User: The target is an ImmA/IrrE family metallo-endopeptidase from Kocuria. Its site combines hydrophobic and acidic helix surfaces with neighboring loops.

Target sequence: MFDPWEIIHETPQLSVHVTRLEGMAGCTDGRGRIWLDDRLTEIEKRCALTHELLHILRRHDGHQDDAAEAQIREETARVLVPMAALQEHAGEQISLWALAEDLHVTEAVLRDRLNTASAGEWEVLRVA

Starting 64-residue minibinder: NKIDIKKNPFAAAFLIIFIALYIAQNGISEEVPEEVKKKAEKKGYTAEDIKKVYKEAVKEVEAQ

Predicted starting complex, target first:
């Protein structure tokens, strides 16, 4: 399981500040500071923290357009839900909610992963 | 017990992101930084995988 908190622990230049945010789950200055909304669950924090780390990796230091945000959402979903994790559950009769819980992600992240899966990836999942 | 990043996609993602963020914060170098090597080896990554991922991360930065 990918653990973004371990990256924070190993990287002293990064800091996470849990505080009240209005209208957003998280944000970053693009350099090393990350803010997460204090109303987030632990699963939501895991997803939001991963998302903000990817903004820092891409050196996004301000407002990004919709395409850039969509790309970060796809990358976040691929980091948190790799093909191997999807293949482990292939053919199981579980709800999207139960699958997201098992994968320790939000339903939104799981939907992002499934909606951006390639035709080749879907073929692998169908025959798994 | 050494980590094989070919068989563990979560471990692979961690190493890739860790190294990329290190480079974003500290710049590139010709050799794998000792801090990167030390921290990743402590987590069980092989020197071979660390060097391979570092080299790929440098290539990505240089292509931009």
């Amino acid at each position: 399981m990918f653990d973004p908190w371990e990256i924070i622990h190993e990287t002293p230049q990064l800091s996470v500040h849990v505080t009240r945010l209005e209208g957003m789950a998280g944000c970053t200055d693009g350099r090393g500071r990350i803010w997460l909304d204090d109303r987030l669950t632990e699963i939501e924090k895991r997803c939001a923290l991963t998302h903000e780390l990817l903004h820092i990796l891409r050196r996004h230091d301000g407002h990004q357009d919709d395409a850039a945000e969509a790309q970060i959402r796809e990358e976040t979903a691929r980091v948190l839900v790799p093909m191997a994790a999807l293949q482990e559950h292939a053919g199981e009769q579980i709800s999207l909610w139960a699958l997201a819980e098992d994968l320790h992600v939000t339903e939104a992240v799981l939907r992002d992963r499934l909606n951006t899966a390639s035709a080749g990836e879907w073929e692998v999942l169908r025959v798994a | 017990n050494k980590i094989d990043i070919k068989k563990n996609p979560f471990a692979a993602a961690f190493l890739i992101i860790f190294i990329a963020l290190y480079i974003a914060q500290n710049g590139i170098s010709e050799e794998v930084p000792e801090e990167v090597k030390k921290k990743a080896e402590k987590k069980g990554y092989t020197a071979e995988d660390i060097k391979k991922v570092y080299k790929e991360a440098v290539k990505e930065v240089e292509a931009q």

How do they fit together?

Reply: The binder's first helix lies against target Phe2, Ile7, Ile56, Leu57 and Val79, while lysines on its second helix reach target Glu6 and Glu10. All structures and binding changes here are computed, with no measurement to confirm them.

User: What does Gln25Phe do? Binder Gln25 touches target Gln13 and hydrogen-bonds to the Arg31 backbone.

Reply: The predicted effect is strongly positive, and this design becomes the baseline. The ring rests against target Thr11, Gln13, Leu14, Arg31 and Gly32. Broader packing across these loops probably outweighs the lost hydrogen bond.

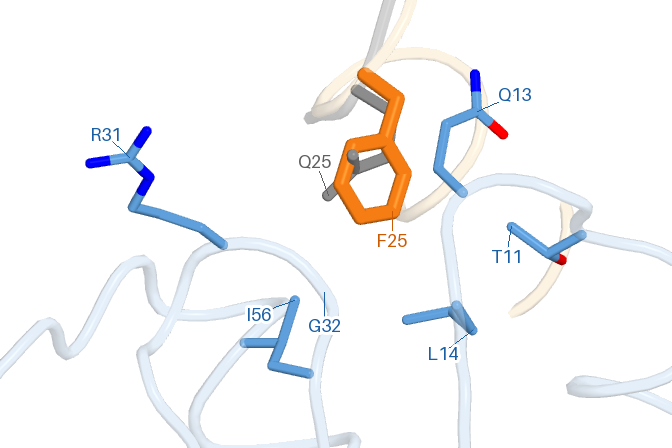
Gln25Phe near target Gln13, Leu14 and Arg31, with the old side chain gray, the new one orange and target residues blue. Only one of the repeated predictions is pictured each time, with dashes for its possible hydrogen bonds; the text follows the consensus of the predictions, so the two can differ.

User: And Phe25Ala + Lys43Arg? This changes that ring and the lysine forming salt bridges with target Glu6 and Glu10.

Reply: It has a large negative predicted effect, and the binder cannot be placed reliably. Alanine may be too small to cover the loops, though the arginine could also contribute.

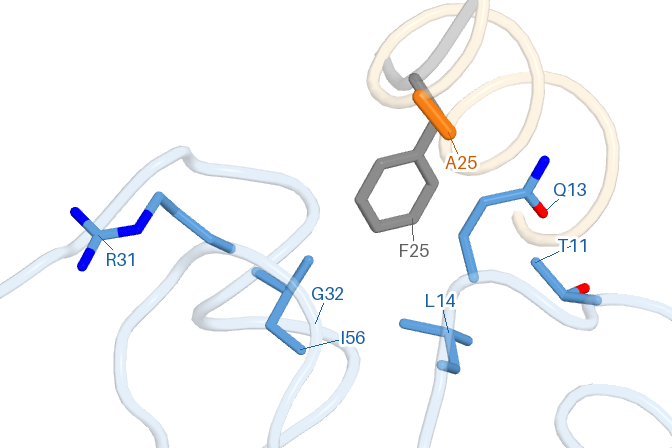
Phe25Ala beside target Gln13, Leu14 and Arg31.

User: What about Leu21Glu + Lys39Arg? Binder Leu21 meets target Ile56 and Leu57, while binder Lys39 hydrogen-bonds to the backbone of target Glu10.

Reply: The prediction is strongly negative, with no dependable bound arrangement. Burying a charge against hydrophobic residues is a plausible cost, but the two mutations are not separated.

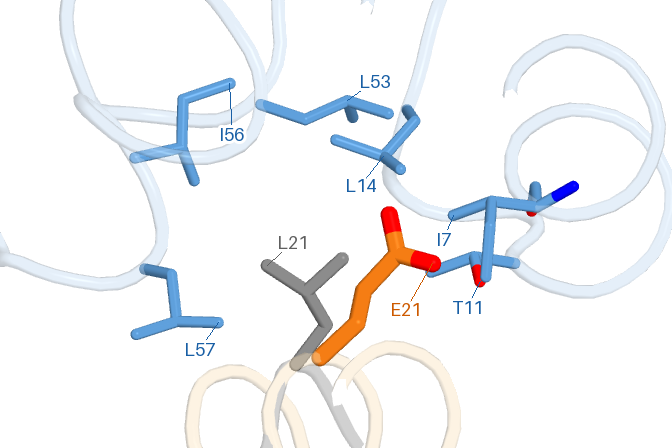
Leu21Glu laid onto the baseline pose, near target Leu53, Ile56 and Leu57.

User: Binder Phe14 sits against target Phe2, Glu6 and Ile7. How does Phe14Tyr fare?

Reply: The predicted effect is about neutral, so Phe14 stays. Tyrosine keeps the same partners, suggesting that either aromatic ring suits this spot, although binder Asn26 and Lys43 lose some polar contacts.

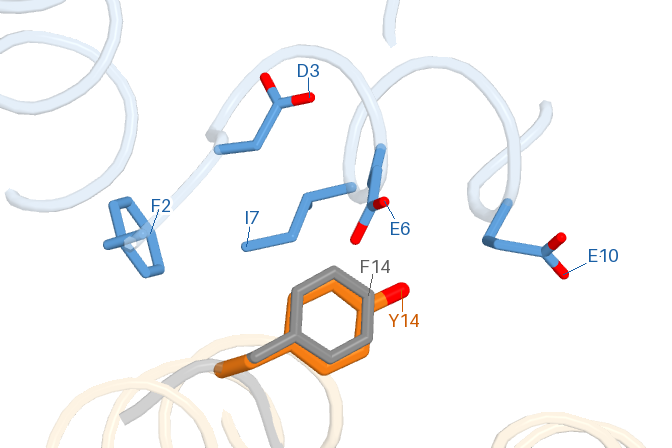
Phe14Tyr among target Phe2, Glu6 and Ile7.

User: What of Ile17Phe + Lys39Ala? Binder Ile17 contacts target Phe2, Ile7, Leu57 and Val79, and the lysine has its backbone hydrogen bond.

Reply: Their predicted effect is strongly negative. The new ring additionally reaches target Leu53 and Leu54, while alanine makes no lasting contact. Either crowding by the ring or loss of the lysine could be responsible; more contacts need not mean a better fit.

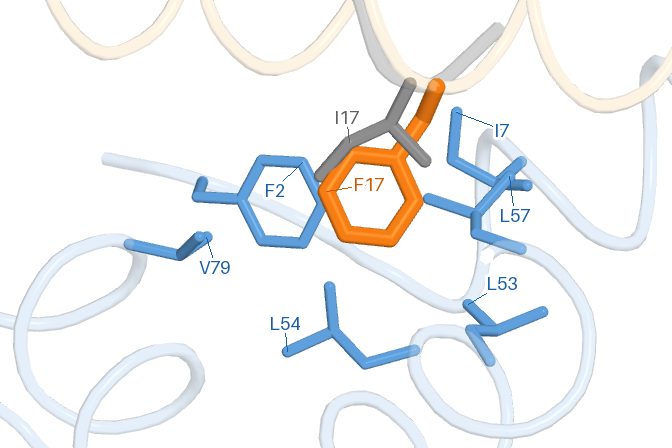
Ile17Phe with target Phe2, Ile7, Leu53, Leu54, Leu57 and Val79.

User: Binder Asn26 hydrogen-bonds to target Gln13. What happens with Asn26Leu?

Reply: A large negative effect is predicted, and the binder's placement becomes uncertain. Leucine's side chain cannot form that bond, so this position probably prefers a polar group.

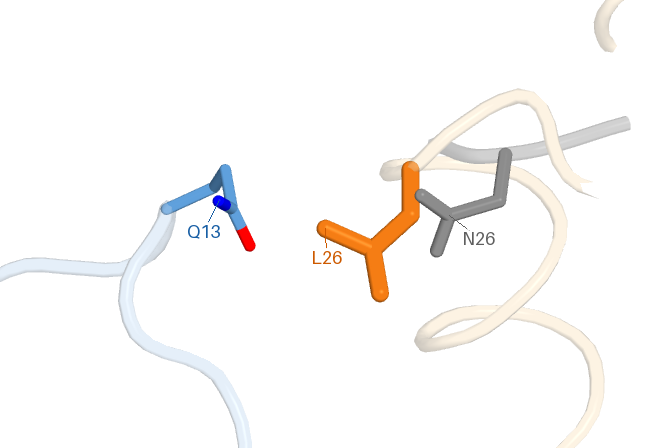
Asn26Leu next to target Gln13.

User: And Pro9Trp, early in the first helix, where proline touches target Pro82?

Reply: This design is also strongly negative in the predictions. Tryptophan finds no stable partner, and binder Phe10 loses touch with target Phe2. The compact, rigid proline may help seat this end of the helix.

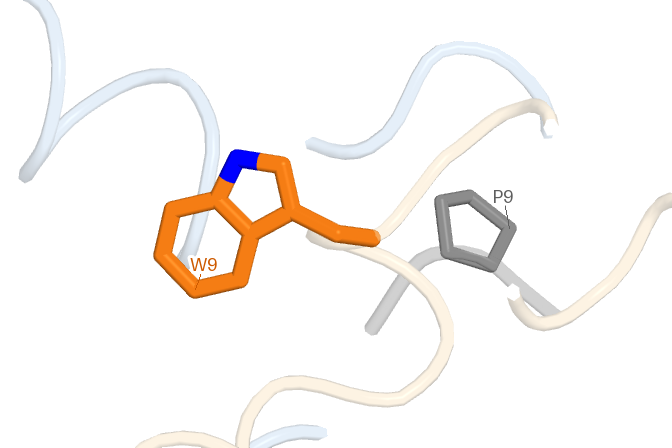
Pro9Trp, with the earlier binder laid onto the new pose.

User: How about Phe10Leu + Phe14Ile? The first ring lies against target Met1, Phe2 and Pro82, the second against Phe2, Glu6 and Ile7.

Reply: The predicted effect is negative and large, with no trustworthy pose. Isoleucine may poorly replace the flat ring at binder position 14, where tyrosine is tolerated, but neither mutation can be blamed alone.

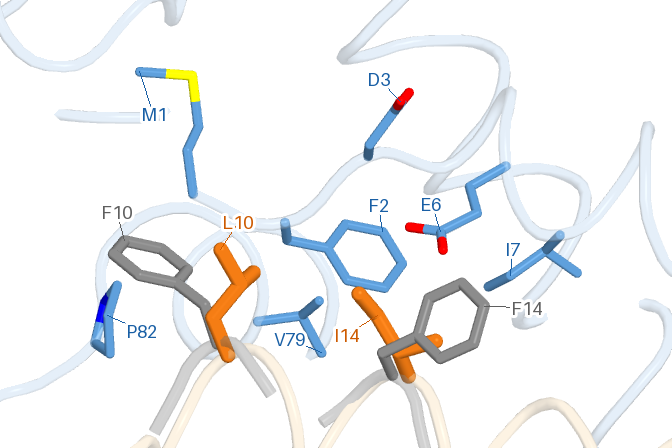
Phe10Leu + Phe14Ile near target Met1, Phe2, Glu6, Ile7 and Pro82.

User: What does Phe25Ile do where the binder's ring covers the target loops around Gln13 and Arg31?

Reply: It comes out roughly neutral in the predictions, and the baseline keeps Phe25. Isoleucine touches only target Gln13 and Leu14, but binder Ile17 gains target Leu54, binder Leu21 gains target Leu53, and binder Glu60 pairs with target Arg58. These additions may offset the smaller footprint.

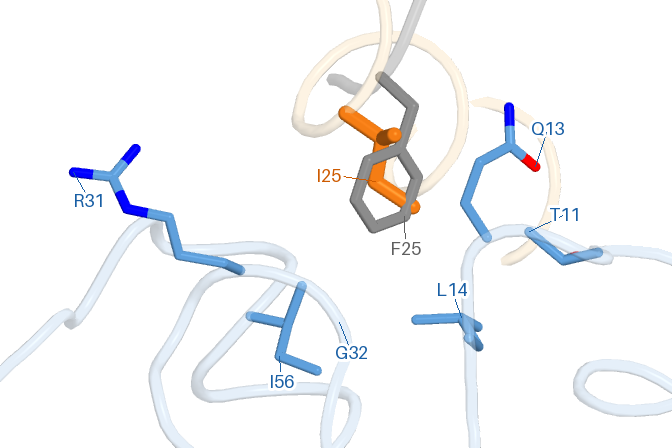
Phe25Ile beside target Gln13, Leu14 and Arg31.

User: And Lys39Gly alone, at the lysine bonded to the backbone of target Glu10?

Reply: The predicted effect is strongly negative. Glycine makes no persistent target contact. Losing the hydrogen bond and a positive charge near acidic residues probably hurts, and glycine may also loosen the second helix.

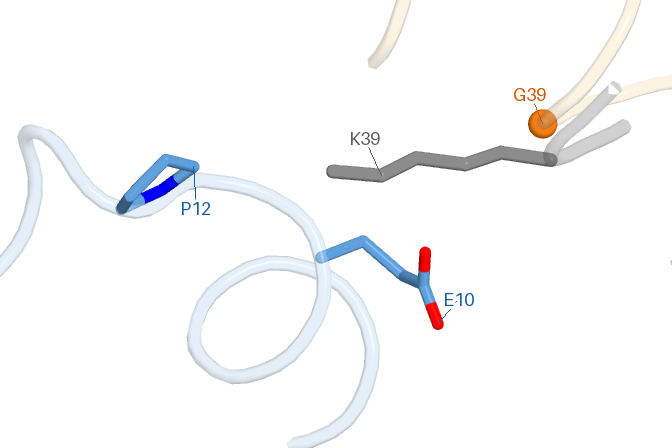
Lys39Gly near target Glu10 and Pro12.

User: What about Phe10Leu + Ile17Leu? Both original residues touch target Phe2, with the ring also on Met1 and Pro82, and the isoleucine on Ile7, Leu57 and Val79.

Reply: Here the prediction is negative. Binder Leu10 keeps the ring's partners and adds target Leu80, whereas binder Leu17 loses target Leu57 and Val79. Isoleucine's shape may fit this patch better, though the pair leaves that unresolved.

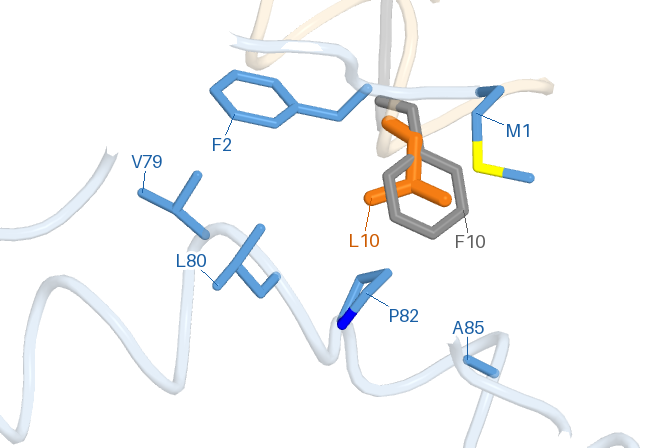
Phe10Leu with target Met1, Phe2, Leu80 and Pro82.

User: How does Phe25Asn fare, replacing the ring that lies on target Gln13, Leu14 and their neighbors?

Reply: Its predicted effect is strongly negative, and no reliable complex emerges. Together with the glutamine and isoleucine results, this suggests that the loops favor a sizable hydrophobic group over an amide.

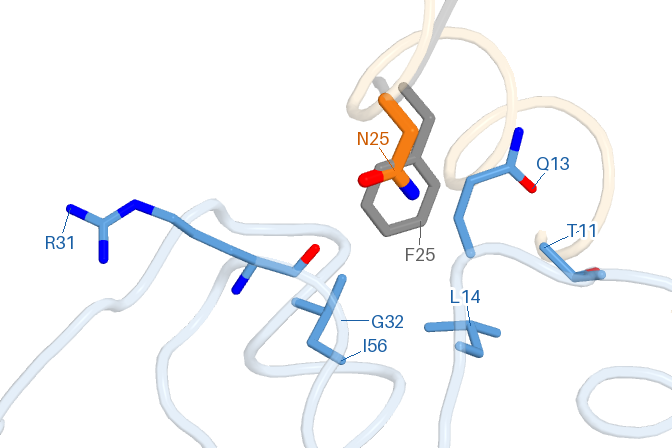
Phe25Asn near target Thr11, Gln13 and Leu14.

User: And Phe10Ile + Phe25Met, changing the rings facing target Met1, Phe2 and Pro82 at one end and the Gln13 and Arg31 loops at the other?

Reply: The pair has a large negative predicted effect. Isoleucine keeps target Met1 and Pro82 but loses Phe2, while methionine keeps target Gln13, Arg31 and Gly32 but loses Thr11 and Leu14. Thinner packing at both ends might contribute.

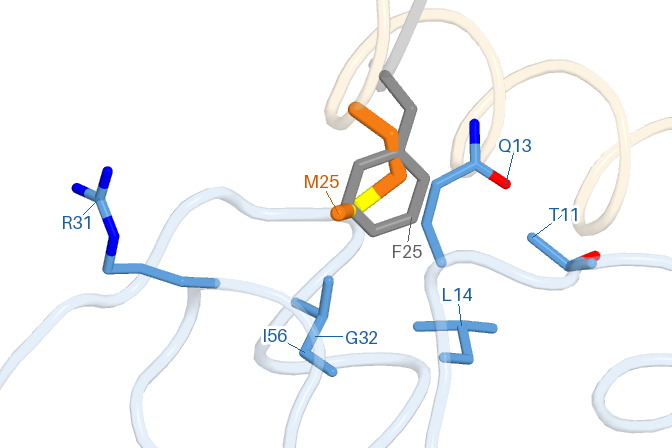
Phe25Met beside target Gln13, Arg31 and Gly32.

User: Binder Lys43 forms salt bridges with target Glu6 and Glu10. What follows from Lys43Asn?

Reply: A strongly negative effect is predicted. Asparagine has no consistent partner, and binder Asn26 and Lys39 lose their hydrogen bonds, although Lys39 picks up target Glu6. A short, neutral side chain apparently cannot bridge the two acids.

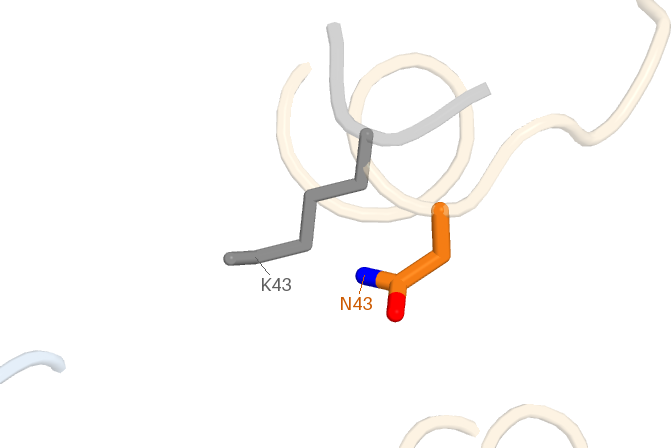
Lys43Asn, with the earlier binder superimposed on the new pose.

User: What of Ala13Leu + Phe18Met? The alanine only grazes target Phe2 and Val79, and the ring rests on target Glu10.

Reply: The predicted effect is strongly negative. Leucine just brushes target Val79, and methionine contacts target Ile7 and Glu10. Binder Pro9, Ala20 and Leu21 each lose packing, so one or both mutations may shift the helix.

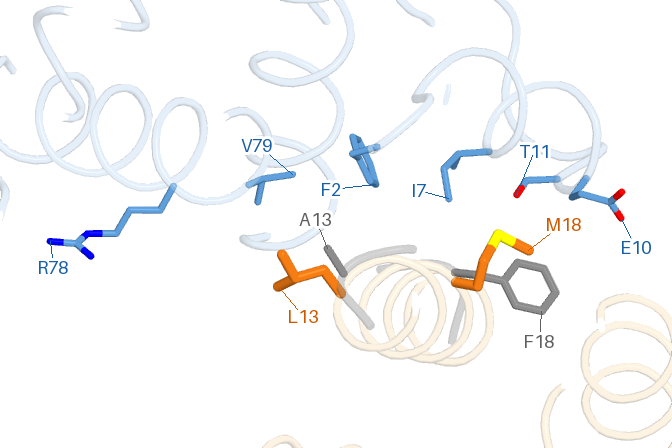
Ala13Leu + Phe18Met among target Phe2, Ile7, Glu10 and Val79.

User: How about Phe10Pro + Phe25Met, again replacing the rings by target Met1 and Gln13?

Reply: The predicted effect is about neutral, leaving the baseline unchanged. Proline touches only target Met1, methionine meets target Gln13 and Leu14, and the helix's middle gains target Leu53 and Leu54. Methionine is thus tolerable here, and binder Phe10 seems dispensable. The contacts do not clearly explain why proline fares better than isoleucine.

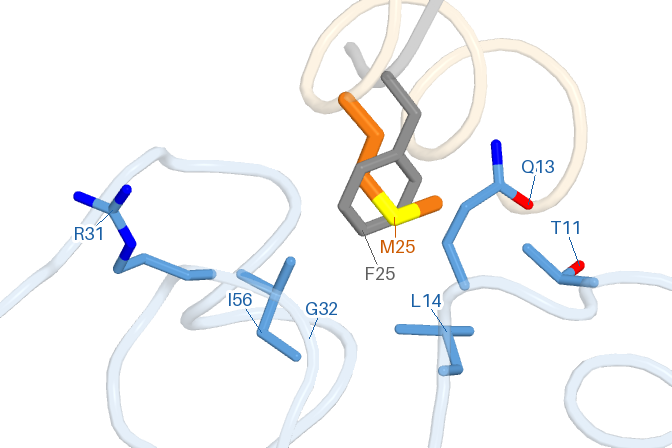
Phe25Met near target Gln13 and Leu14.

User: And Lys39Glu, at the residue donating a hydrogen bond to the backbone of target Glu10?

Reply: That gives a large negative predicted effect, without a well-defined pose. Glutamate cannot donate that bond and is probably repelled by the target's acids. With the glycine result, this points to a preference for lysine.

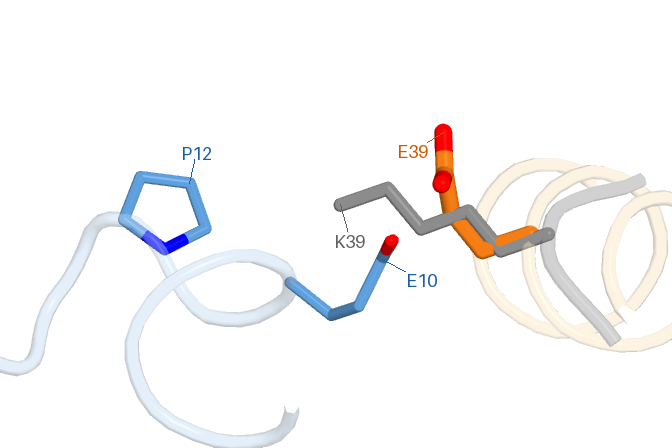
Lys39Glu beside target Glu10 and Pro12.

User: What does Phe10Ala + Ala24Val do? The ring contacts target Met1, Phe2 and Pro82, while binder Ala24 scarcely reaches target Arg59.

Reply: The predicted effect is positive, and both mutations join the baseline. Binder Ala10 still touches target Met1 and Phe2, and valine settles against target Leu57 and Arg59. The added packing may outweigh losing the ring, but neither mutation is assessed alone.

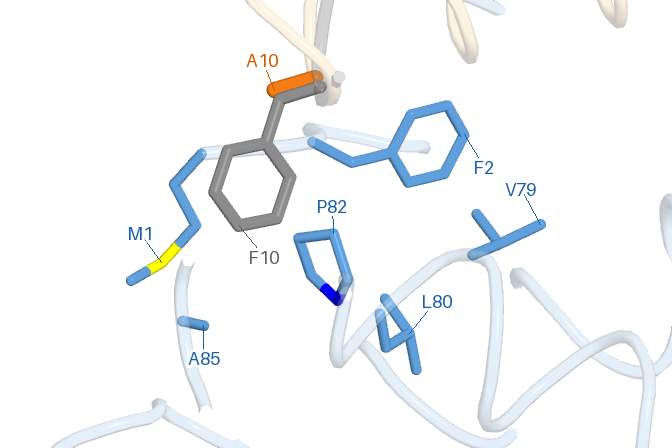
Phe10Ala near target Met1, Phe2 and Pro82.

User: On that baseline, what about Lys43Ile, where the lysine still pairs with target Glu6 and Glu10?

Reply: The prediction is negative, so Lys43 stays. Isoleucine holds no steady contact, and binder Ala10 and Phe14 lose target Phe2. New contacts from binder Glu60 and Gln64 to target Arg58 apparently do not make up for the missing salt bridges.

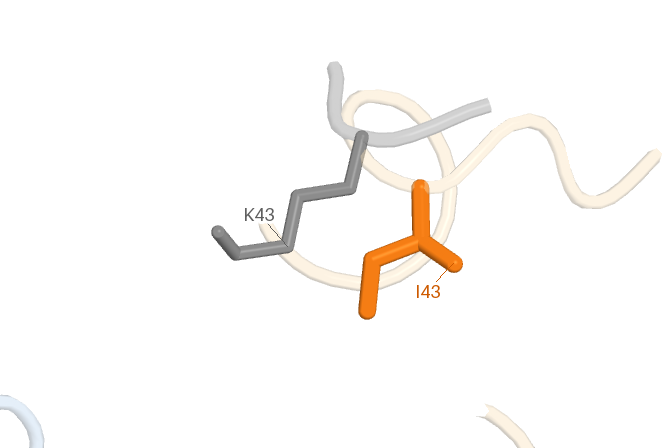
Lys43Ile, with the earlier binder overlaid on the new pose.

User: Which design ranks highest overall?

Reply: The one carrying Phe10Ala + Ala24Val + Gln25Phe. Its predicted effect relative to the start is strongly positive, and its interface is modelled with confidence.

Its sequence: NKIDIKKNPAAAAFLIIFIALYIVFNGISEEVPEEVKKKAEKKGYTAEDIKKVYKEAVKEVEAQ

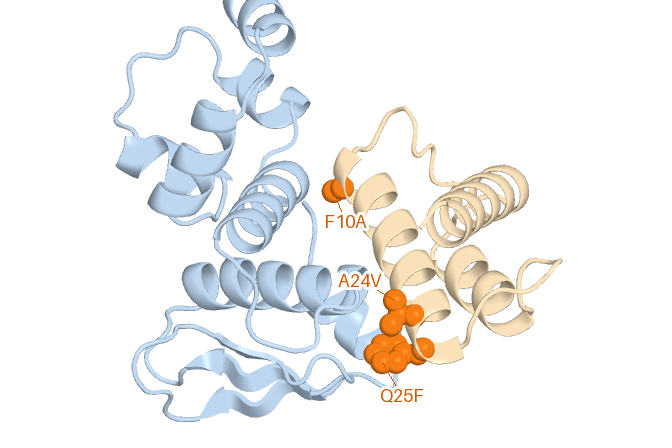
The whole complex, with the target pale blue, the binder pale orange and the side chains of Phe10Ala + Ala24Val + Gln25Phe as orange spheres.

User: What does this target want from a binder?

Reply: The predictions favor a hydrophobic helix face supported by specific polar contacts. Binder Phe14, Ile17, Ala20 and Leu21 cover the target's hydrophobic patch, with tyrosine tolerated at position 14 and Phe18 resting on target Glu10. Binder position 25 needs a substantial nonpolar side chain, such as phenylalanine or isoleucine, against the loops. Valine at 24 is favored together with alanine at 10.

They also favor keeping binder Pro9, Asn26 for target Gln13, and Lys39 and Lys43 beside target Glu6 and Glu10. They argue against removing those lysines, placing an amide at binder position 25, or using leucine at 26 or tryptophan at 9. More tentatively, since the evidence comes from paired mutations, they disfavor a charge at 21 and extra bulk at 13 or 17.